# An antibody Fv against an AsnC/Lrp ligand-binding domain protein

The starting design was an antibody Fv that sat across two helices and the adjoining strand and loops of its target, a transcription regulator AsnC/Lrp ligand binding domain-containing protein. All structures and effects on binding described here were computed, not measured.

Target sequence: MAANAYVLVNIEPAMTREVVDRLNSISGAAVREVLGPYDAVVELEAGTVEDITEIMRHRIRPINGVTNTVTCLWFTNSV

Starting design: VH: QVQLQQPGAEVVKPGASVRLSCKASGYTFTRYFINWVKQRPGQGLEWIGNIYPGDGKTNHNEKFKSKATLTADTSSSTAYMQLSSLTSDDSAVYYCARNTYWEPYLDYWGQGTTLTVSS VL: DVQMTQSPASLSVSVGETVTITCRASENLYDVLAWYQQKQGKSPQLLVYAASKLAAGVPSRFSGSGSGTQYSLKINSLQSEDFGSYYCQHEYKNRWTFGSGTKLEIK

Here is the predicted structure of the unmutated complex.
Amino acid sequence: MAANAYVLVNIEPAMTREVVDRLNSISGAAVREVLGPYDAVVELEAGTVEDITEIMRHRIRPINGVTNTVTCLWFTNSV
Amino acid sequence: QVQLQQPGAEVVKPGASVRLSCKASGYTFTRYFINWVKQRPGQGLEWIGNIYPGDGKTNHNEKFKSKATLTADTSSSTAYMQLSSLTSDDSAVYYCARNTYWEPYLDYWGQGTTLTVSS
Amino acid sequence: DVQMTQSPASLSVSVGETVTITCRASENLYDVLAWYQQKQGKSPQLLVYAASKLAAGVPSRFSGSGSGTQYSLKINSLQSEDFGSYYCQHEYKNRWTFGSGTKLEIK
Repeated sequence: MAANAYVLVNIEPAMTREVVDRLNSISGAAVREVLGPYDAVVELEAGTVEDITEIMRHRIRPINGVTNTVTCLWFTNSV
Repeated sequence: QVQLQQPGAEVVKPGASVRLSCKASGYTFTRYFINWVKQRPGQGLEWIGNIYPGDGKTNHNEKFKSKATLTADTSSSTAYMQLSSLTSDDSAVYYCARNTYWEPYLDYWGQGTTLTVSS
Repeated sequence: DVQMTQSPASLSVSVGETVTITCRASENLYDVLAWYQQKQGKSPQLLVYAASKLAAGVPSRFSGSGSGTQYSLKINSLQSEDFGSYYCQHEYKNRWTFGSGTKLEIK
């Protein structure tokens, strides 16, 4: 079963395009630049929750210019 | 121990179809993409596509989208690639190789199947 | 799509020499770059990932470097088992691209 998250990302101001391009290159990621307390929102889908945590550790947090992340796992309700 | 086991050779006639297999062992089959890679004699590597057996989603190199159909059987931990309308250009070694969602590299490869398309 | 050209296309060297193979890309790869070794008649094997990190079990005489559009694989003190073909590889949104290849031959 797929795992899903919204990842809220803060980015060094001078690095927004490079960071957004790097985030958009990740399989299962869709990135939106936003206005507000965060600079981008990443909609992330992967095979498991562990895959989400590994994507965060290995693909997102190491990007030069990413200053902070908040990962919001979400689940589809069976209503 | 991780293994991707492929038959060594297949010989088929032009115009036919063939289904190549890649049997996985030593890891959780549904947690890794299986990629297919073509190599013609004396030439480089060309990515065909992949499948995530956990949900059956596939991705293709546009060049191969009509040529290759990718499937997986989770009960046997086996990925398949069916190649249709075979021509001599399809004669090559075909490798399967795996990656995870977060690893953009292929850490384990099968030994390859040599496909010969001949009259 | 990203185009990756390796140089040299082939190279004849002796055991003990130091070799550098380059991979040049048509656009920034952001360090999403791997190197593979393929010995004659064998499947490729991962050597380097993330431009510079060695895969498990790979001898330290191999090293990867580079950034942006140009990446290199260096082999210090070449051994007889190092002859074969070398490929760079990039991935973008689950599209996989291999470099043109470099054949390393015994002089």

The prefixes H: and L: mark the binder's heavy and light chains, and unprefixed residues belong to the target. Numbering is sequential along each chain, not by an antibody scheme.

The heavy chain covered a largely acidic surface. H:Arg31 formed salt bridges with Glu50 and Asp51, H:Lys57 paired with Glu45, and H:Tyr52 hydrogen-bonded to Asp51. In CDR-H3, H:Tyr101 lay over Ala46, Gly47 and Asp51, while H:Trp102 and H:Pro104 followed the helix from Asp51 to Arg59. On the light side, L:Tyr30 rested against Glu18, Asp21 and Arg22, and CDR-L3 ran alongside Asn24, Ser25 and Ser27.

## The CDR-L3 and CDR-H1 contacts

Step 1 combined H:P53A with L:Y92R and ranked far better. L:Arg92 kept the tyrosine's contact with Ser25 and added a salt bridge to Asp21. Neither proline nor alanine at H:53 steadily touched the target, so any effect there was probably indirect, through the shape of CDR-H2. The gain could not be assigned to either swap alone, and both were carried forward.

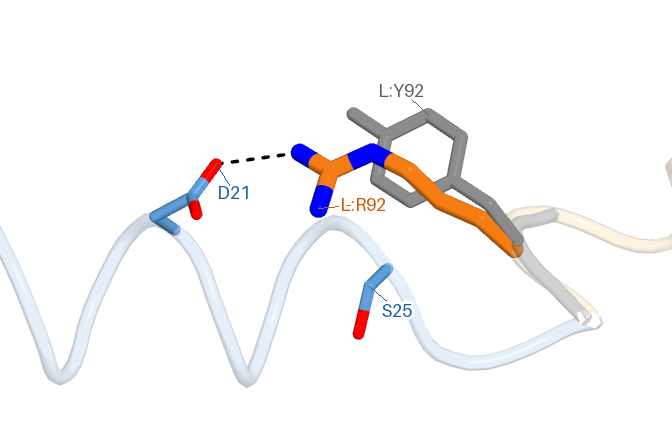
L:Y92R beside Asp21 and Ser25, with the old side chain gray, the new one orange and target residues blue. In every panel, a dashed line is a polar contact in that particular model; the text goes by what most predictions agree on, which may be fewer bonds.

Step 2, H:R31S, was predicted to diminish binding and was dropped. The arginine had lain against Thr48 and bridged to Glu50 and Asp51, whereas serine made no lasting contact. It presumably lacked both the reach and the charge for this acidic pair.

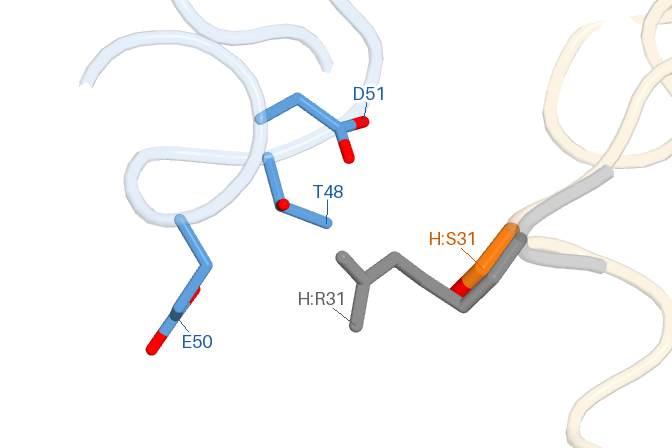
H:R31S near Thr48, Glu50 and Asp51.

Step 3 paired H:E103Q with the reversal L:R92Y, and the ranking hardly moved. Neither residue at H:103 made steady contact. The restored tyrosine still met Ser25, but the Asp21 salt bridge disappeared, as did H:Arg31's contact with Thr48. That cast doubt on the bridge as the source of the earlier gain. Neither swap was kept.

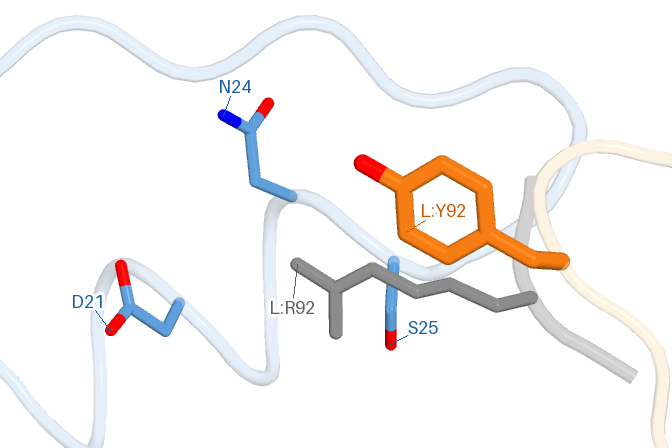
L:R92Y with Asp21, Asn24 and Ser25.

## CDR-H3 and its neighbouring loops

In step 4, H:W102Y and L:N94Y together were predicted to stabilize the complex. H:Tyr102 covered Glu54, Ile55 and His58, as the tryptophan had. L:Tyr94 preserved the backbone hydrogen bond to Ser27 and extended onto Gly28, bonding to its backbone. Nearby, L:Tyr30 picked up Ser25, and the L:Lys93 backbone bonded to Ser27. A closer light-chain fit was a plausible explanation, though the swaps were not separated. This became the best design so far.

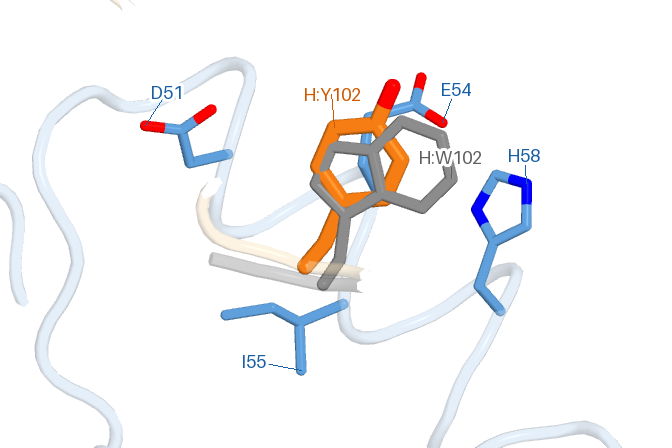
H:W102Y against Asp51, Glu54, Ile55 and His58.

Step 5, H:Y101F with H:Y102F, left predicted binding about level and was not adopted. H:Phe101 retained Ala46, Gly47 and Asp51 and added Met1. H:Phe102 stayed on Glu54 and Ile55, lost His58 and made a backbone hydrogen bond to Arg59. The rings seemed to matter more than their hydroxyls.

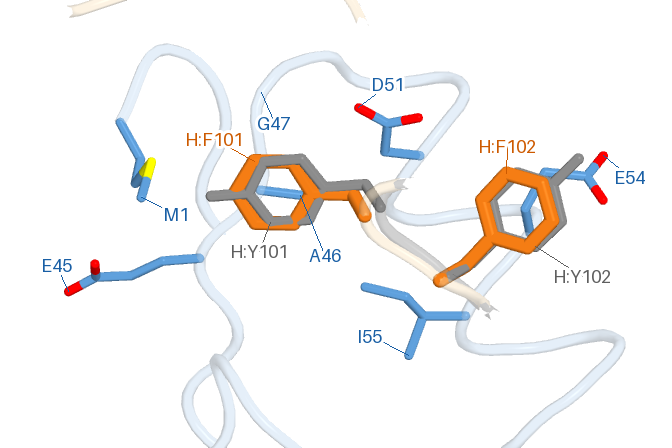
H:Y101F and H:Y102F among Met1, Ala46, Gly47, Asp51, Glu54 and Ile55.

Step 6 introduced H:Y52E, which ranked far worse. The tyrosine had rested on Gly47, and glutamate found no steady partner. Glycine exposes backbone on which a ring can lie, so the swap probably cost that fit while bringing negative charge near Asp51. The tyrosine stayed.

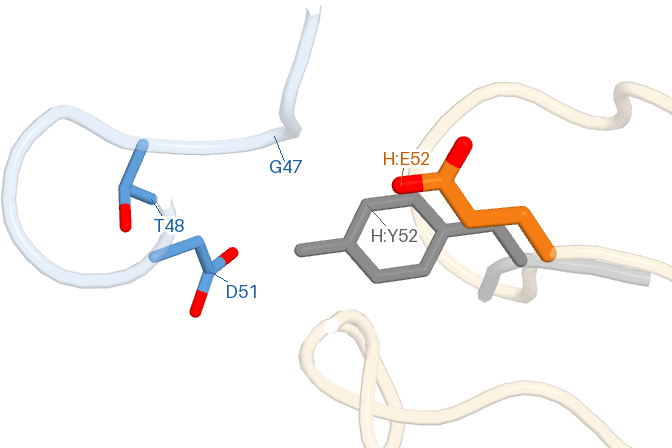
H:Y52E near Gly47, Thr48 and Asp51.

H:E103G, in step 7, was predicted to impair binding severely and was discarded. In the best design so far, H:Glu103 leaned on His58. The variant could not be placed reliably on the target, leaving no contacts to compare. Since glutamine had been tolerated in step 3, a loosened CDR-H3 seemed a likelier cause than lost charge.

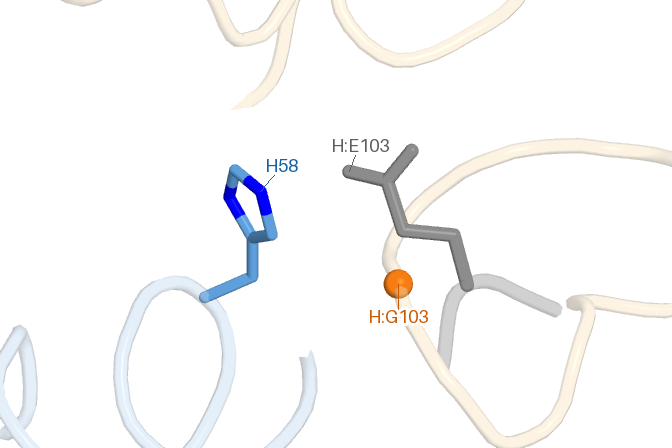
H:E103G beside His58.

Step 8 brought together H:Y101K and L:Y30P and was predicted to destabilize the complex greatly. H:Tyr101 had covered Ala46, Gly47 and Asp51, while L:Tyr30 had contacted Asp21, Arg22 and Ser25, with a backbone hydrogen bond to Arg22. The variant's binding geometry was uncertain. Losing either ring, or constraining CDR-L1 with proline, could have been responsible, and both swaps were dropped.

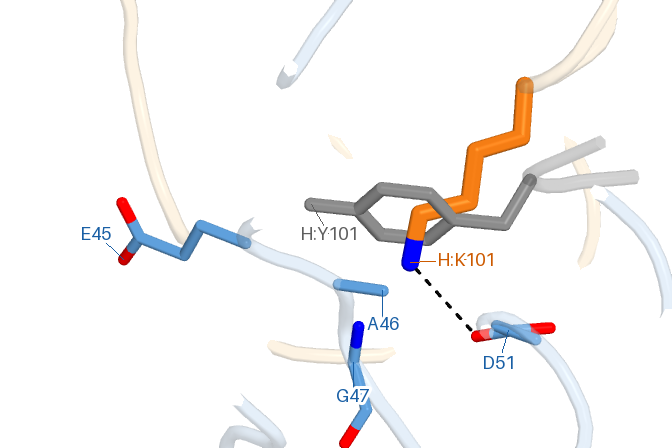
H:Y101K with Glu45, Ala46, Gly47 and Asp51.

Step 9, L:R92Y with L:K93Q, ranked about the same. By then L:Arg92 touched only Ser25, and tyrosine met both Asn24 and Ser25. L:Gln93 gave up the lysine's Ser25 contacts but kept hydrogen bonds to Ser27 and the backbones of Asn24 and Ala29, adding one to that of Ile26. Neither positive charge appeared essential, perhaps because a neutral amide can also donate to backbone carbonyls. The swaps were not retained.

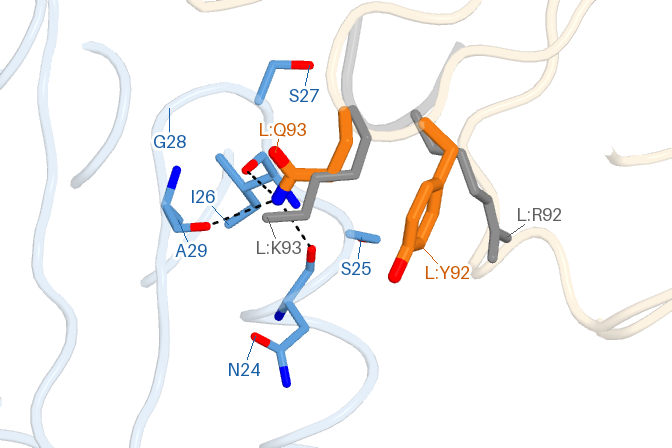
L:K93Q and L:R92Y along the target from Asn24 to Ala29.

Step 10 made the single swap H:Y101W, which was predicted to boost binding. Tryptophan held Ala46, Gly47 and Asp51 and also reached Glu45. Its broader ring probably covered the strand more fully, outweighing the loss of L:Tyr30's contact with Ser25. It was carried into the best design so far.

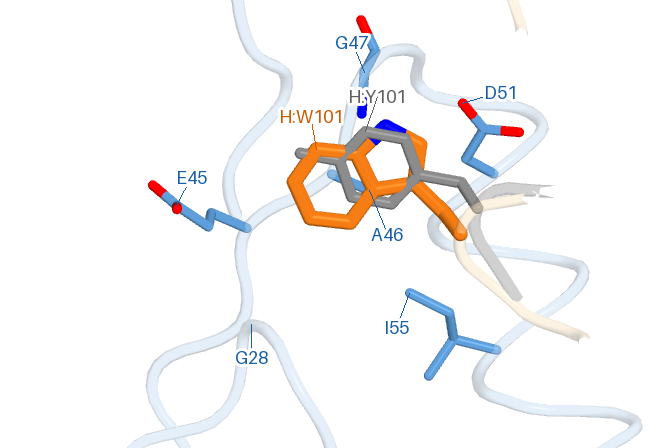
H:Y101W among Gly28, Glu45, Ala46, Gly47, Asp51 and Ile55.

## The light-chain side

Step 11 combined L:V32I with L:Y94G and ranked worse, so neither was kept. Valine and isoleucine alike only grazed Arg59. L:Gly94 lost the tyrosine's hold on Gly28 and merely brushed Ser27, while L:Glu91 and L:Lys93 lost hydrogen bonds to Ser27. L:Tyr30 gained Glu18 but lost its bond to Arg22. The pattern suggested that L:Tyr94 braced its neighbours, although the swap was not isolated.

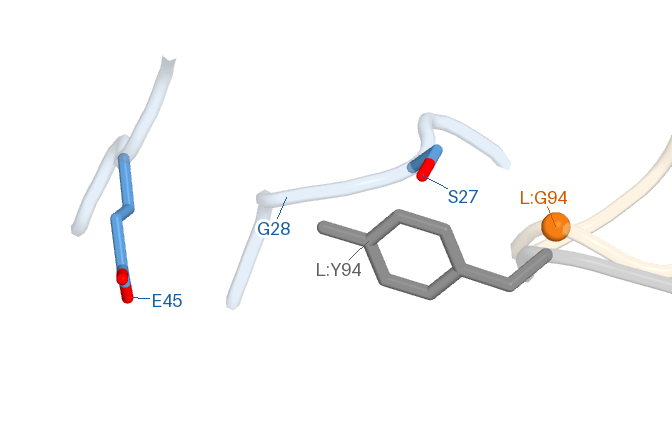
L:Y94G near Ser27, Gly28 and Glu45.

In step 12, L:Y30L and L:V32H were predicted to diminish binding sharply. Leucine preserved the packing and backbone bond with Arg22, and histidine made only glancing contact with Ser25 and Arg59. These contacts did not explain so large a loss. The pair was set aside.

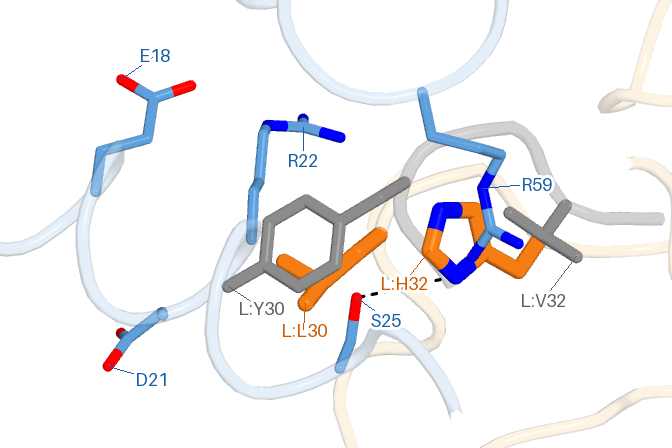
L:Y30L and L:V32H with Glu18, Asp21, Arg22, Ser25 and Arg59.

Step 13, L:Y30R with L:Y94F, ranked far worse and was rejected. L:Arg30 gained a salt bridge to Asp21 and still touched Arg22, but lost the backbone bond to it. L:Phe94 remained on Ser27 and Gly28 without a hydroxyl for the Gly28 backbone, and the main-chain bond between L:Lys93 and Ser25 disappeared. A new charge pair apparently could not make up for these changes, though either swap might have done the damage.

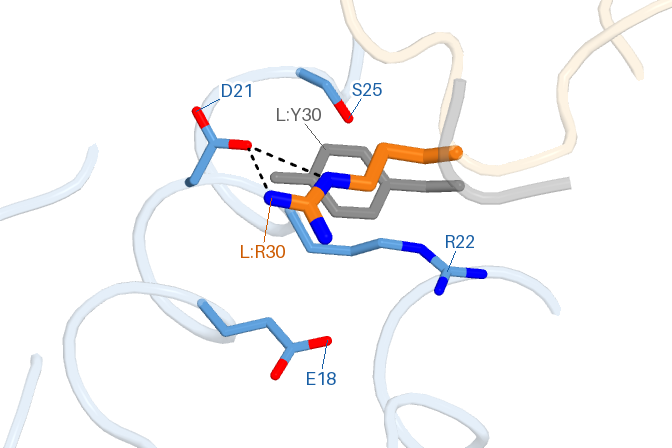
L:Y30R beside Glu18, Asp21, Arg22 and Ser25.

## The heavy chain along the His58 helix

Step 14 paired H:K57Y with H:Y102W and was predicted to impair binding. H:Lys57 by now only brushed Glu45, and tyrosine made no steady contact. H:Trp102 added Asp51 to the existing contacts with Glu54, Ile55 and His58. Wider coverage thus did not ensure a better ranking, but the cost could not be pinned on either swap. Both were dropped.

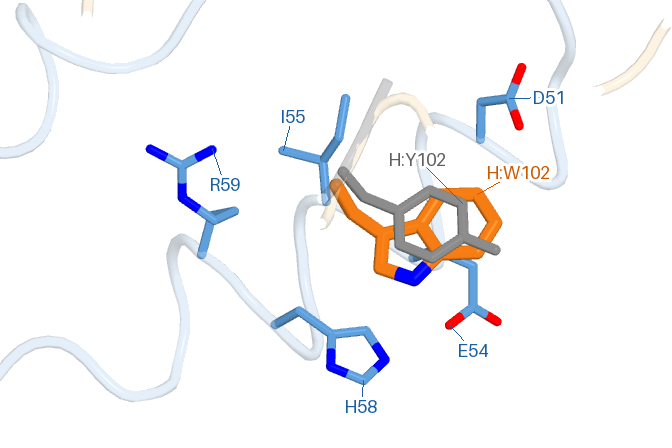
H:Y102W against Asp51, Glu54, Ile55, His58 and Arg59.

With H:Y102F alone, step 15 left the ranking essentially unchanged. Phenylalanine met Glu54, Ile55 and His58 just as tyrosine did, again suggesting that this hydroxyl was dispensable. Tyrosine was retained.

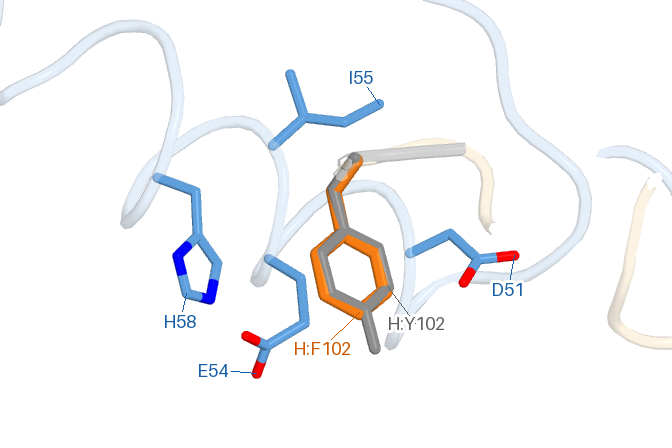
H:Y102F beside Asp51, Glu54, Ile55 and His58.

Step 16, H:Y102L, was predicted to destabilize the complex and was not kept. Leucine touched the same residues plus Arg59, but H:Pro104 lost Arg59, L:Tyr30 lost its bond to Arg22, and L:Lys93 no longer packed against Ser25. A flat ring here may have seated the whole Fv better than a branched side chain could.

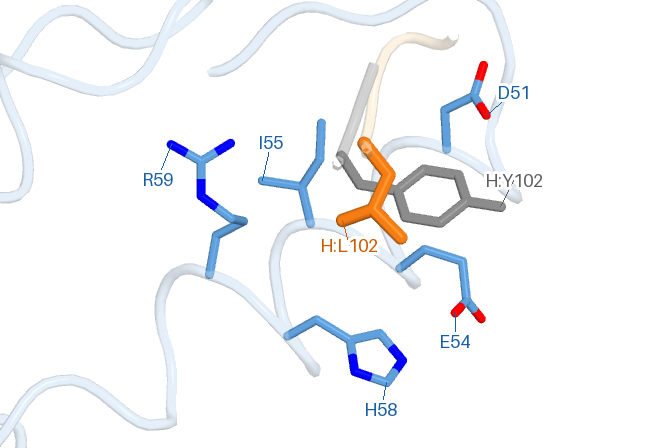
H:Y102L with Asp51, Glu54, Ile55, His58 and Arg59.

## The assembled interface

The best design overall came from step 10 and ranked far better than the start, with a confidently predicted interface. It carried H:P53A, H:Y101W, H:W102Y, L:Y92R and L:N94Y.

Final design: VH: QVQLQQPGAEVVKPGASVRLSCKASGYTFTRYFINWVKQRPGQGLEWIGNIYAGDGKTNHNEKFKSKATLTADTSSSTAYMQLSSLTSDDSAVYYCARNTWYEPYLDYWGQGTTLTVSS VL: DVQMTQSPASLSVSVGETVTITCRASENLYDVLAWYQQKQGKSPQLLVYAASKLAAGVPSRFSGSGSGTQYSLKINSLQSEDFGSYYCQHERKYRWTFGSGTKLEIK

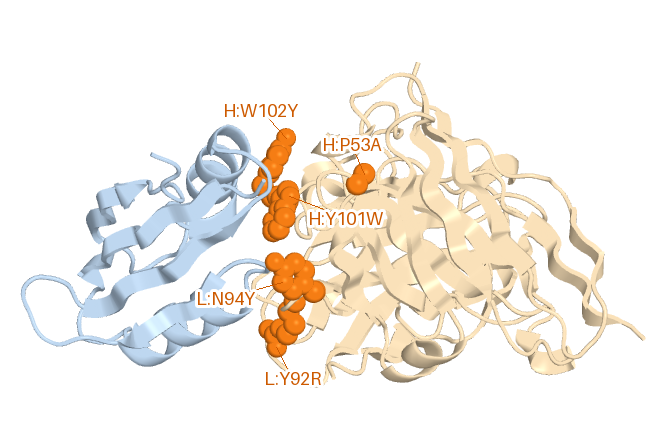
The final complex, with the target pale blue, the binder pale orange and side chains that differ from the start as orange spheres.

On the heavy side, the predictions favored a long, positive side chain at H:31 for Glu50 and Asp51, together with a set of aromatic rings. These were tyrosine at H:52 over Gly47, tryptophan at H:101 across Glu45 to Gly47, and tyrosine or phenylalanine at H:102 against Glu54, Ile55 and His58.

On the light side, where the evidence came from paired swaps, they favored tyrosine at L:30 against Arg22, tyrosine at L:94 over Ser27 and Gly28, and a hydrogen-bond donor at L:93 for the target backbone. Positive charge at L:92 and L:93 appeared optional.

The predictions argued against serine at H:31, glutamate at H:52, leucine at H:102 and glycine at H:103. More broadly, they favored keeping the rings at H:52, H:101, H:102, L:30 and L:94, since every step that replaced one with a nonaromatic residue ranked worse.